User: The target is phosphate propanoyltransferase from Eubacteriales, possibly one domain of it: MKNTTHVIISNRHIHLNREACDILFGKGYELTVKRPMAPPIFAANETVTLKGPKGEISGVRVLGPLRSYTQVEILRADNFVLGIEAPVRISGSKDLAPLTVIGPCGRIDFDSVAMVALRHIHFTPEQAAEYGLQKDQMVQVKVSGERQLIFGDVQVVFTDGMEEPMMHVDVEEANAASIHPMDIVEILPQE

The starting minibinder has 63 residues: LAKGVLKKVLSLKLDSPDDYFDELNYLAYEYYRKYRKDPEAAAQVRAEFAEQHDELKAYFAAQ

Computed backbone of the complex, before any changes:
């Protein structure tokens, strides 16, 4: 059974649907590519400001292409800056935290948009089978090095088109384990 | 294979330290994808980005 994956580090960002993009950036606005990521995903040149009851965070990266929903992903410490309580969730979840999103052409007061992303590993179904893992299974991942730790609650997520499995952590999780981008980490045996 | 990437990233005149780290992280992924089928090159790319990531930390610690 295969048991290793590379890990990438994600900072706070926003995914937009068509309606939100129109309001924030202008009707019919098309995001522009700053940097490609795993196709078809890209980091856009566009950014937004997040505004909560206690403060703001500017320069928040938009990831494209547009999705069927709008979702803000923040770091846990961002809750204190914004004055919100974003839950730890997987992408596409409901019952998220409220937050105002500000673009150059308008703003939106969302009732449910902000979350902290649950750490996860993207697999194709075929890749997951080679690892003996199932959709939505929770695994433990050991990070070796100067700040060795074991992450619990790492979700197996099925994603088509993966060249190989890829774990995603946020900046805070990476700092806790002293992860460098594309480090190799170990998925522990299932018990 | 990826030496000099940090110099290019620093030339981008970004708004915050977070933006520079994000750019470097995105590039680490892109370079890995380019070399992923060559294990020796992929390992070199990872090592070079780890070094440059540490250099960027030191750069901002000195600011």
């Amino acid at each position: 059974m295969k048991n290793t994956t590379h890990v990438i580090i994600s900072n706070r960002h926003i995914h937009l649907n068509r309606e939100a993009c129109d309001i924030l950036f202008g009707k019919g606005y098309e995001l522009t590519v700053k940097r490609p990521m795993a196709p078809p995903i890209f980091a856009a040149n566009e950014t937004v400001t997040l505004k909560g009851p206690k403060g703001e965070i500017s320069g928040v990266r938009v990831l494209g292409p547009l999705r069927s929903y709008t979702q803000v992903e923040i770091l846990r410490a961002d809750n204190f800056v914004l004055g919100i309580e974003a839950p730890v969730r997987i992408s596409g979840s409901k019952d998220l935290a409220p937050l105002t999103v500000i673009g150059p052409c308008g703003r939106i007061d969302f009732d449910s948009v902000a979350m902290v992303a649950l750490r996860h590993i993207h697999f194709t179904p075929e890749q997951a089978a080679e690892y003996g893992l199932q959709k939505d299974q929770m695994v433990q991942v050991k990070v070796s090095g100067e700040r060795q730790l074991i992450f619990g609650d790492v979700q197996v997520v099925f994603t088509d088109g993966m060249e190989e499995p890829m774990m995603h952590v946020d900046v805070e999780e990476a700092n806790a384990a002293s992860i460098h981008p594309m480090d190799i980490v170990e998925i522990l045996p299932q018990e | 294979l990826a030496k000099g990437v940090l110099k290019k990233v620093l030339s981008l005149k970004l708004d915050s330290p977070d933006d520079y780290f994000d750019e470097l992280n995105y590039l680490a992924y892109e370079y890995y994808r380019k070399y992923r089928k060559d294990p020796e090159a992929a390992a070199q790319v990872r090592a070079e980005f780890a070094e440059q990531h540490d250099e960027l930390k030191a750069y901002f610690a000195a600011q």

Where does it sit?

Reply: Its second and third helices cover target strands and loops. The target offers nonpolar Ile9, Pro181, Met182 and Ile184, basic Lys34, Arg35 and Arg61, and acidic Glu163 and Glu164. Every structure and binding verdict here is computed, not measured.

User: What happens with binder glutamate 30 to phenylalanine, arginine 33 to tryptophan and arginine 46 to isoleucine?

Reply: This mutant ranks far lower than the start and has no reliable pose. Losing Arg33's salt bridge to target Glu163 may matter, but the replacements cannot be separated.

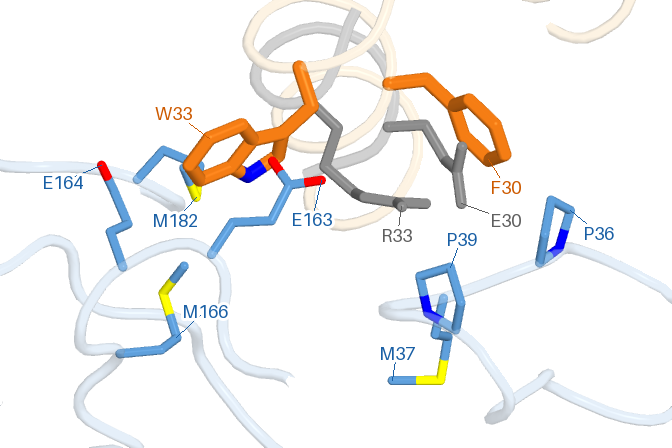
Arginine 33 to tryptophan and glutamate 30 to phenylalanine, old side chains gray and new orange, with target Pro36, Pro39 and Glu163 in blue. These views use one predicted model apiece and draw its polar contacts as dashes; some don't hold up in repeat predictions, and the text doesn't count them.

User: And aspartate 18 to glutamine?

Reply: It ranks higher and becomes the best design so far. This second-helix position trades a salt bridge with target Arg12 for packing on target Val171, which does not obviously explain the gain.

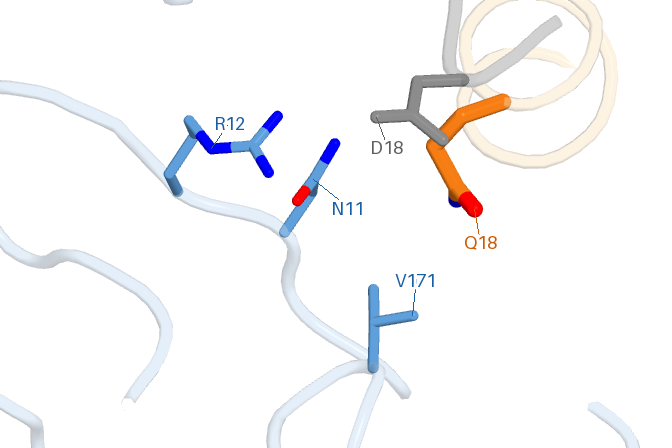
Aspartate 18 to glutamine, beside target Asn11, Arg12 and Val171.

User: What about glutamate 23 to aspartate, glutamate 30 to glutamine and arginine 33 to glutamate?

Reply: The mutant ranks far lower, and its placement is uncertain. Binder Glu23 paired with target Lys34 and Arg35, Glu30 with target Arg35, and Arg33 with target Glu163. Shortening, neutralizing and reversing these charged side chains probably disrupts that pairing.

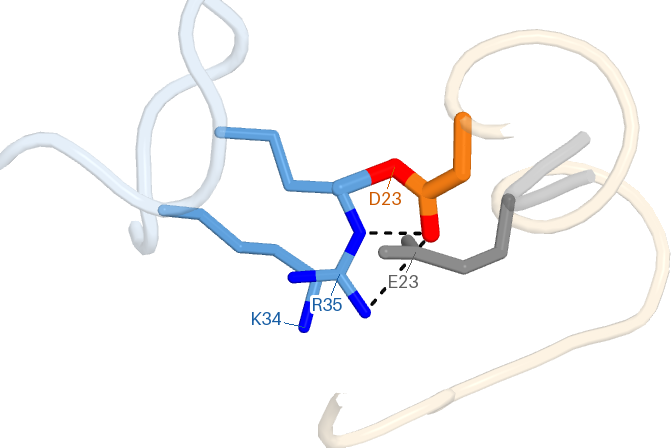
Glutamate 23 to aspartate, near target Lys34 and Arg35.

User: Glutamate 23 to aspartate, glutamate 30 to glycine and alanine 50 to arginine?

Reply: This also ranks far lower, with no dependable pose. Glycine may loosen the second helix, while arginine may crowd target His180, where the third helix's small Ala50 rested.

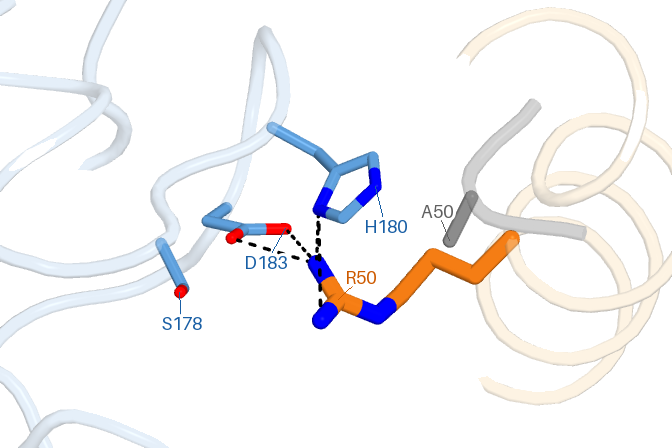
Alanine 50 to arginine, with target Ser178, His180 and Asp183.

User: How about glutamate 23 to threonine, glutamate 30 to glutamine and arginine 36 to histidine?

Reply: It ranks far lower and cannot be placed confidently. Two acids facing target Arg35 disappear, as does the loop arginine that reached target Glu163 and Glu164. Lost charge pairing is a plausible cause.

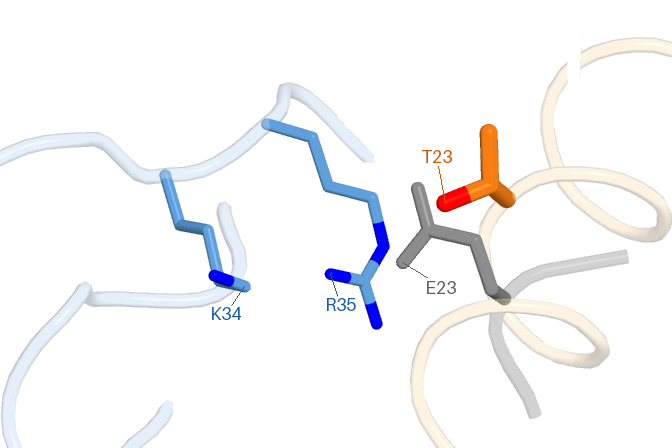
Glutamate 23 to threonine, beside target Lys34 and Arg35.

User: Asparagine 25 to glutamine, tyrosine 32 to glutamine and histidine 53 to phenylalanine?

Reply: Together they rank higher, and all three carry forward. The longer Gln25 adds packing on target Ile8 and a hydrogen bond to target Ile9's backbone. Gln32 keeps target His6 and Met182 but loses Glu164. Phe53 lies against target His180 and Pro181, as histidine did, with a less polar ring. Elsewhere, binder Asp19 gains a salt bridge to target Arg61, and Gln18 takes over target Asn11 from binder Asp22.

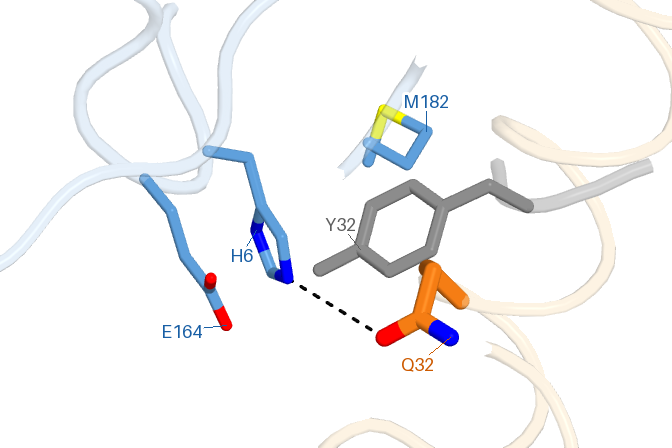
Tyrosine 32 to glutamine, among target His6, Glu164 and Met182.

User: What of aspartate 19 to tyrosine, tyrosine 29 to arginine and phenylalanine 53 to valine?

Reply: That mutant ranks lower than the best design so far. Tyr19 meets target Arg61 through a hydrogen bond and packing instead of a salt bridge. Arg29 and Val53 keep their predecessors' partners, but a charge against target Met166 and Met182, or a smaller group against target Pro181, may fit less well.

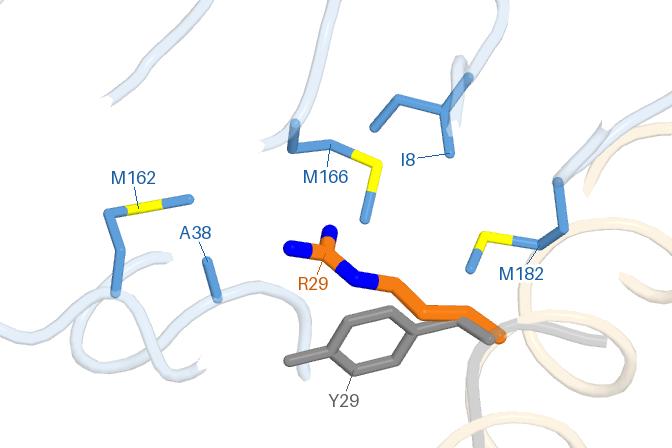
Tyrosine 29 to arginine, with target Ala38, Met166 and Met182.

User: Glutamine 18 to aspartate, glutamate 23 to histidine and arginine 46 to leucine?

Reply: This one ranks higher, becoming the best design so far. The restored Asp18 keeps the hydrogen bond to target Asn11. His23 exchanges a salt bridge with target Arg35 for a hydrogen bond and packing. Leu46 touches target Met182 as well as Ile184, a nonpolar match. Binder Asp15 and Asp19 also gain salt bridges to the basic patch, so no single replacement earns the credit.

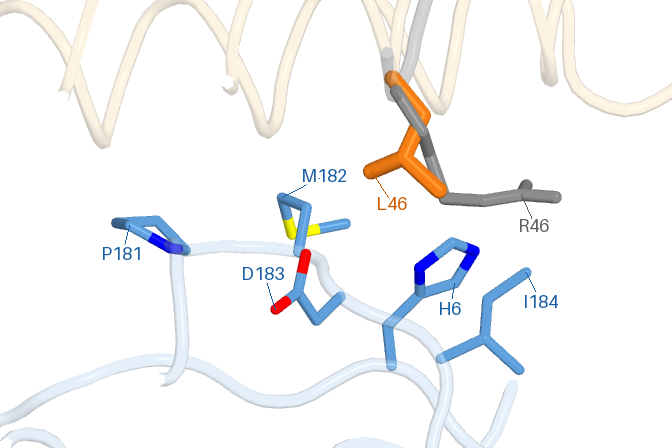
Arginine 46 to leucine, near target Met182 and Ile184.

User: And phenylalanine 53 to histidine alone?

Reply: It ranks far lower, leaving no trustworthy pose. Phenylalanine's more hydrophobic ring probably suits target His180 and Pro181 better. Earlier designs docked with histidine here, so the size of the penalty may depend on the surrounding sequence.

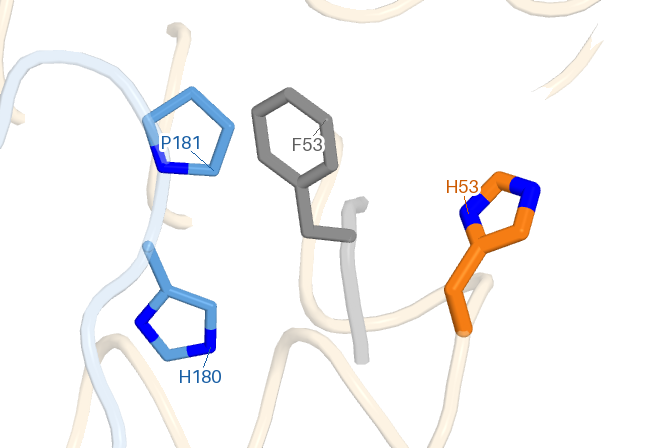
Phenylalanine 53 to histidine, laid onto the earlier pose beside target His180 and Pro181.

User: Aspartate 19 to serine, phenylalanine 21 to tyrosine and arginine 33 to lysine?

Reply: The combination ranks far lower. Asp19 formed salt bridges with target Lys34, Arg35 and Arg61, whereas serine only hydrogen-bonds to Arg61. Tyr21 keeps target Pro181 but loses Ile9. Lys33 still pairs with target Glu163, making the other replacements likelier causes.

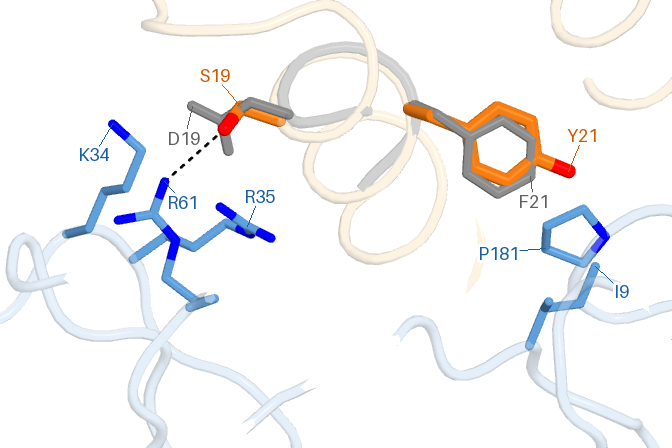
Aspartate 19 to serine and phenylalanine 21 to tyrosine, with target Ile9, Lys34, Arg35, Arg61 and Pro181.

User: What about aspartate 19 to glutamine, tyrosine 26 to methionine and phenylalanine 53 to tyrosine?

Reply: They rank far lower, and no clear pose emerges. The mutant gives up Asp19's charge and the Tyr26 ring that lay along target Arg35, Pro36 and Met37; either loss could contribute.

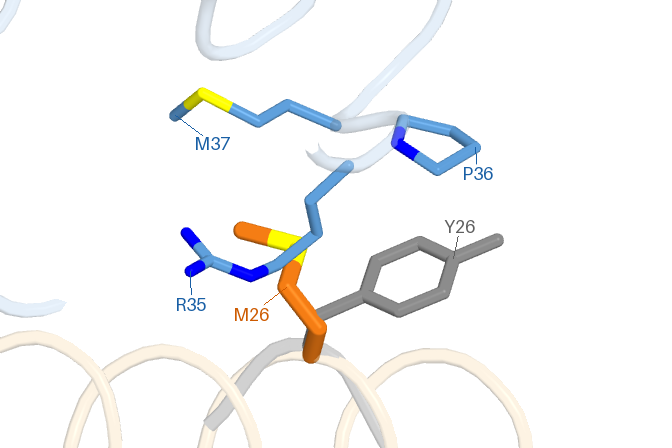
Tyrosine 26 to methionine, overlaid on the earlier pose near target Arg35, Pro36 and Met37.

User: Alanine 28 to leucine?

Reply: This single replacement ranks far lower, without a reliable placement. Ala28 only grazed target Met182, so its contacts explain little. Leucine may be too bulky for this spot on the second helix.

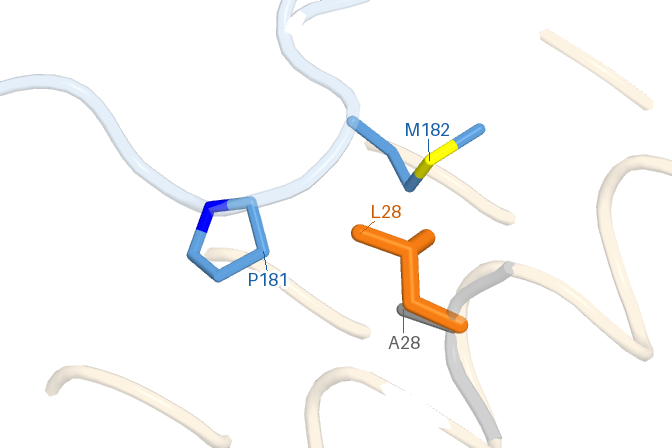
Alanine 28 to leucine, placed on the earlier pose by target Pro181 and Met182.

User: Aspartate 15 to asparagine, aspartate 19 to leucine and arginine 36 to threonine?

Reply: The mutant ranks far lower. Loop residue Asn15 merely brushes target Lys34 and Arg61, and Leu19 rests against them uncharged, so both positions lose their salt bridges. Thr36 gives up only a faint contact with target Glu163, which points toward the missing acids.

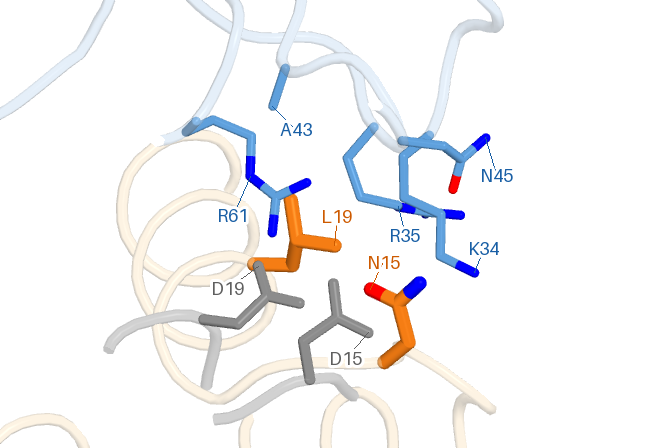
Aspartate 19 to leucine and aspartate 15 to asparagine, near target Lys34, Arg35 and Arg61.

User: How do phenylalanine 21 to leucine, phenylalanine 53 to tyrosine and aspartate 54 to glutamate fare?

Reply: They rank about level with the best design so far and are not kept. Leu21 loses target Ile9 and Pro181, but Tyr53 reaches Ile9 while retaining target His180 and Pro181, perhaps compensating. Glu54 preserves the hydrogen bond to His180.

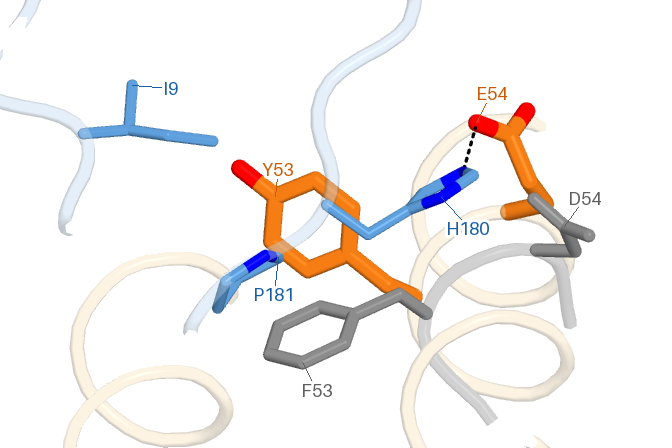
Phenylalanine 53 to tyrosine and aspartate 54 to glutamate, with target Ile9, His180 and Pro181.

User: And aspartate 22 to tyrosine?

Reply: It ranks lower. Asp22 hardly met target Arg35, while tyrosine packs against target Asn11 and hydrogen-bonds to its backbone. However, binder Asp15 loses its salt bridge to target Arg61, and Asp19 its bridge to target Arg35, which may outweigh the gain.

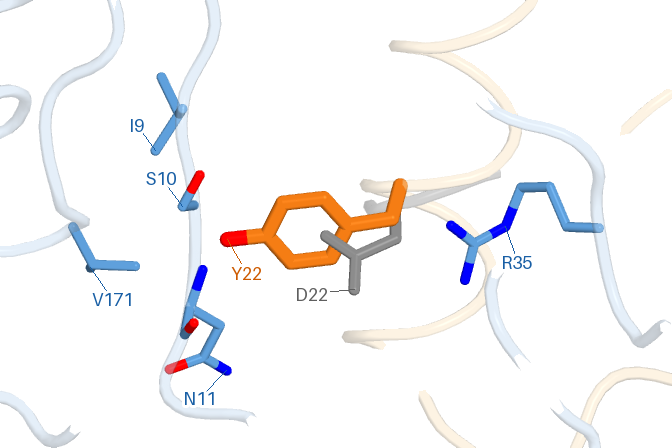
Aspartate 22 to tyrosine, beside target Asn11 and Arg35.

User: Which design is best overall?

Reply: It is this sequence: LAKGVLKKVLSLKLDSPDDYFDHLQYLAYEYQRKYRKDPEAAAQVLAEFAEQFDELKAYFAAQ

It ranks far higher than the start, with a confident predicted interface. It carries glutamate 23 to histidine, asparagine 25 to glutamine, tyrosine 32 to glutamine, arginine 46 to leucine and histidine 53 to phenylalanine.

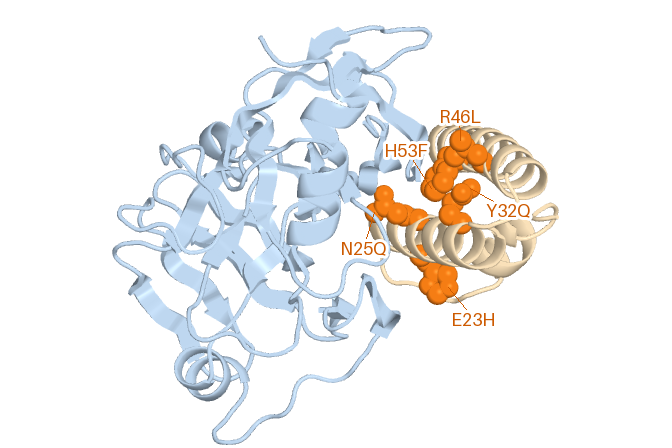
The final complex, target pale blue and binder pale orange, with side chains that differ from the start as orange spheres.

User: What does this target want from a binder?

Reply: The predictions favor acids at binder positions 15 and 19, facing target Lys34, Arg35 and Arg61, and a positive charge at 33 for target Glu163.

They also favor broad nonpolar packing: binder Phe21 on target Ile9 and Pro181, Tyr26 along target Arg35 to Met37, Tyr29 on target Met166 and Met182, and Leu46 on target Met182 and Ile184. Binder Phe53, against target His180 and Pro181, has direct support from a single replacement, though tyrosine is tolerated there in one combination. Hydrogen bonds complete the interface, from binder Asp18, His23, Gln25 and Asp54 to target Asn11, Arg35, the Ile9 backbone and His180, respectively.

In the binder, the predictions disfavor leucine at 28, tyrosine at 22 and a return to histidine at 53. Every mutant that neutralizes Asp19 or replaces Glu30 also ranks lower, though always alongside other replacements, so keeping those acids is the safer choice.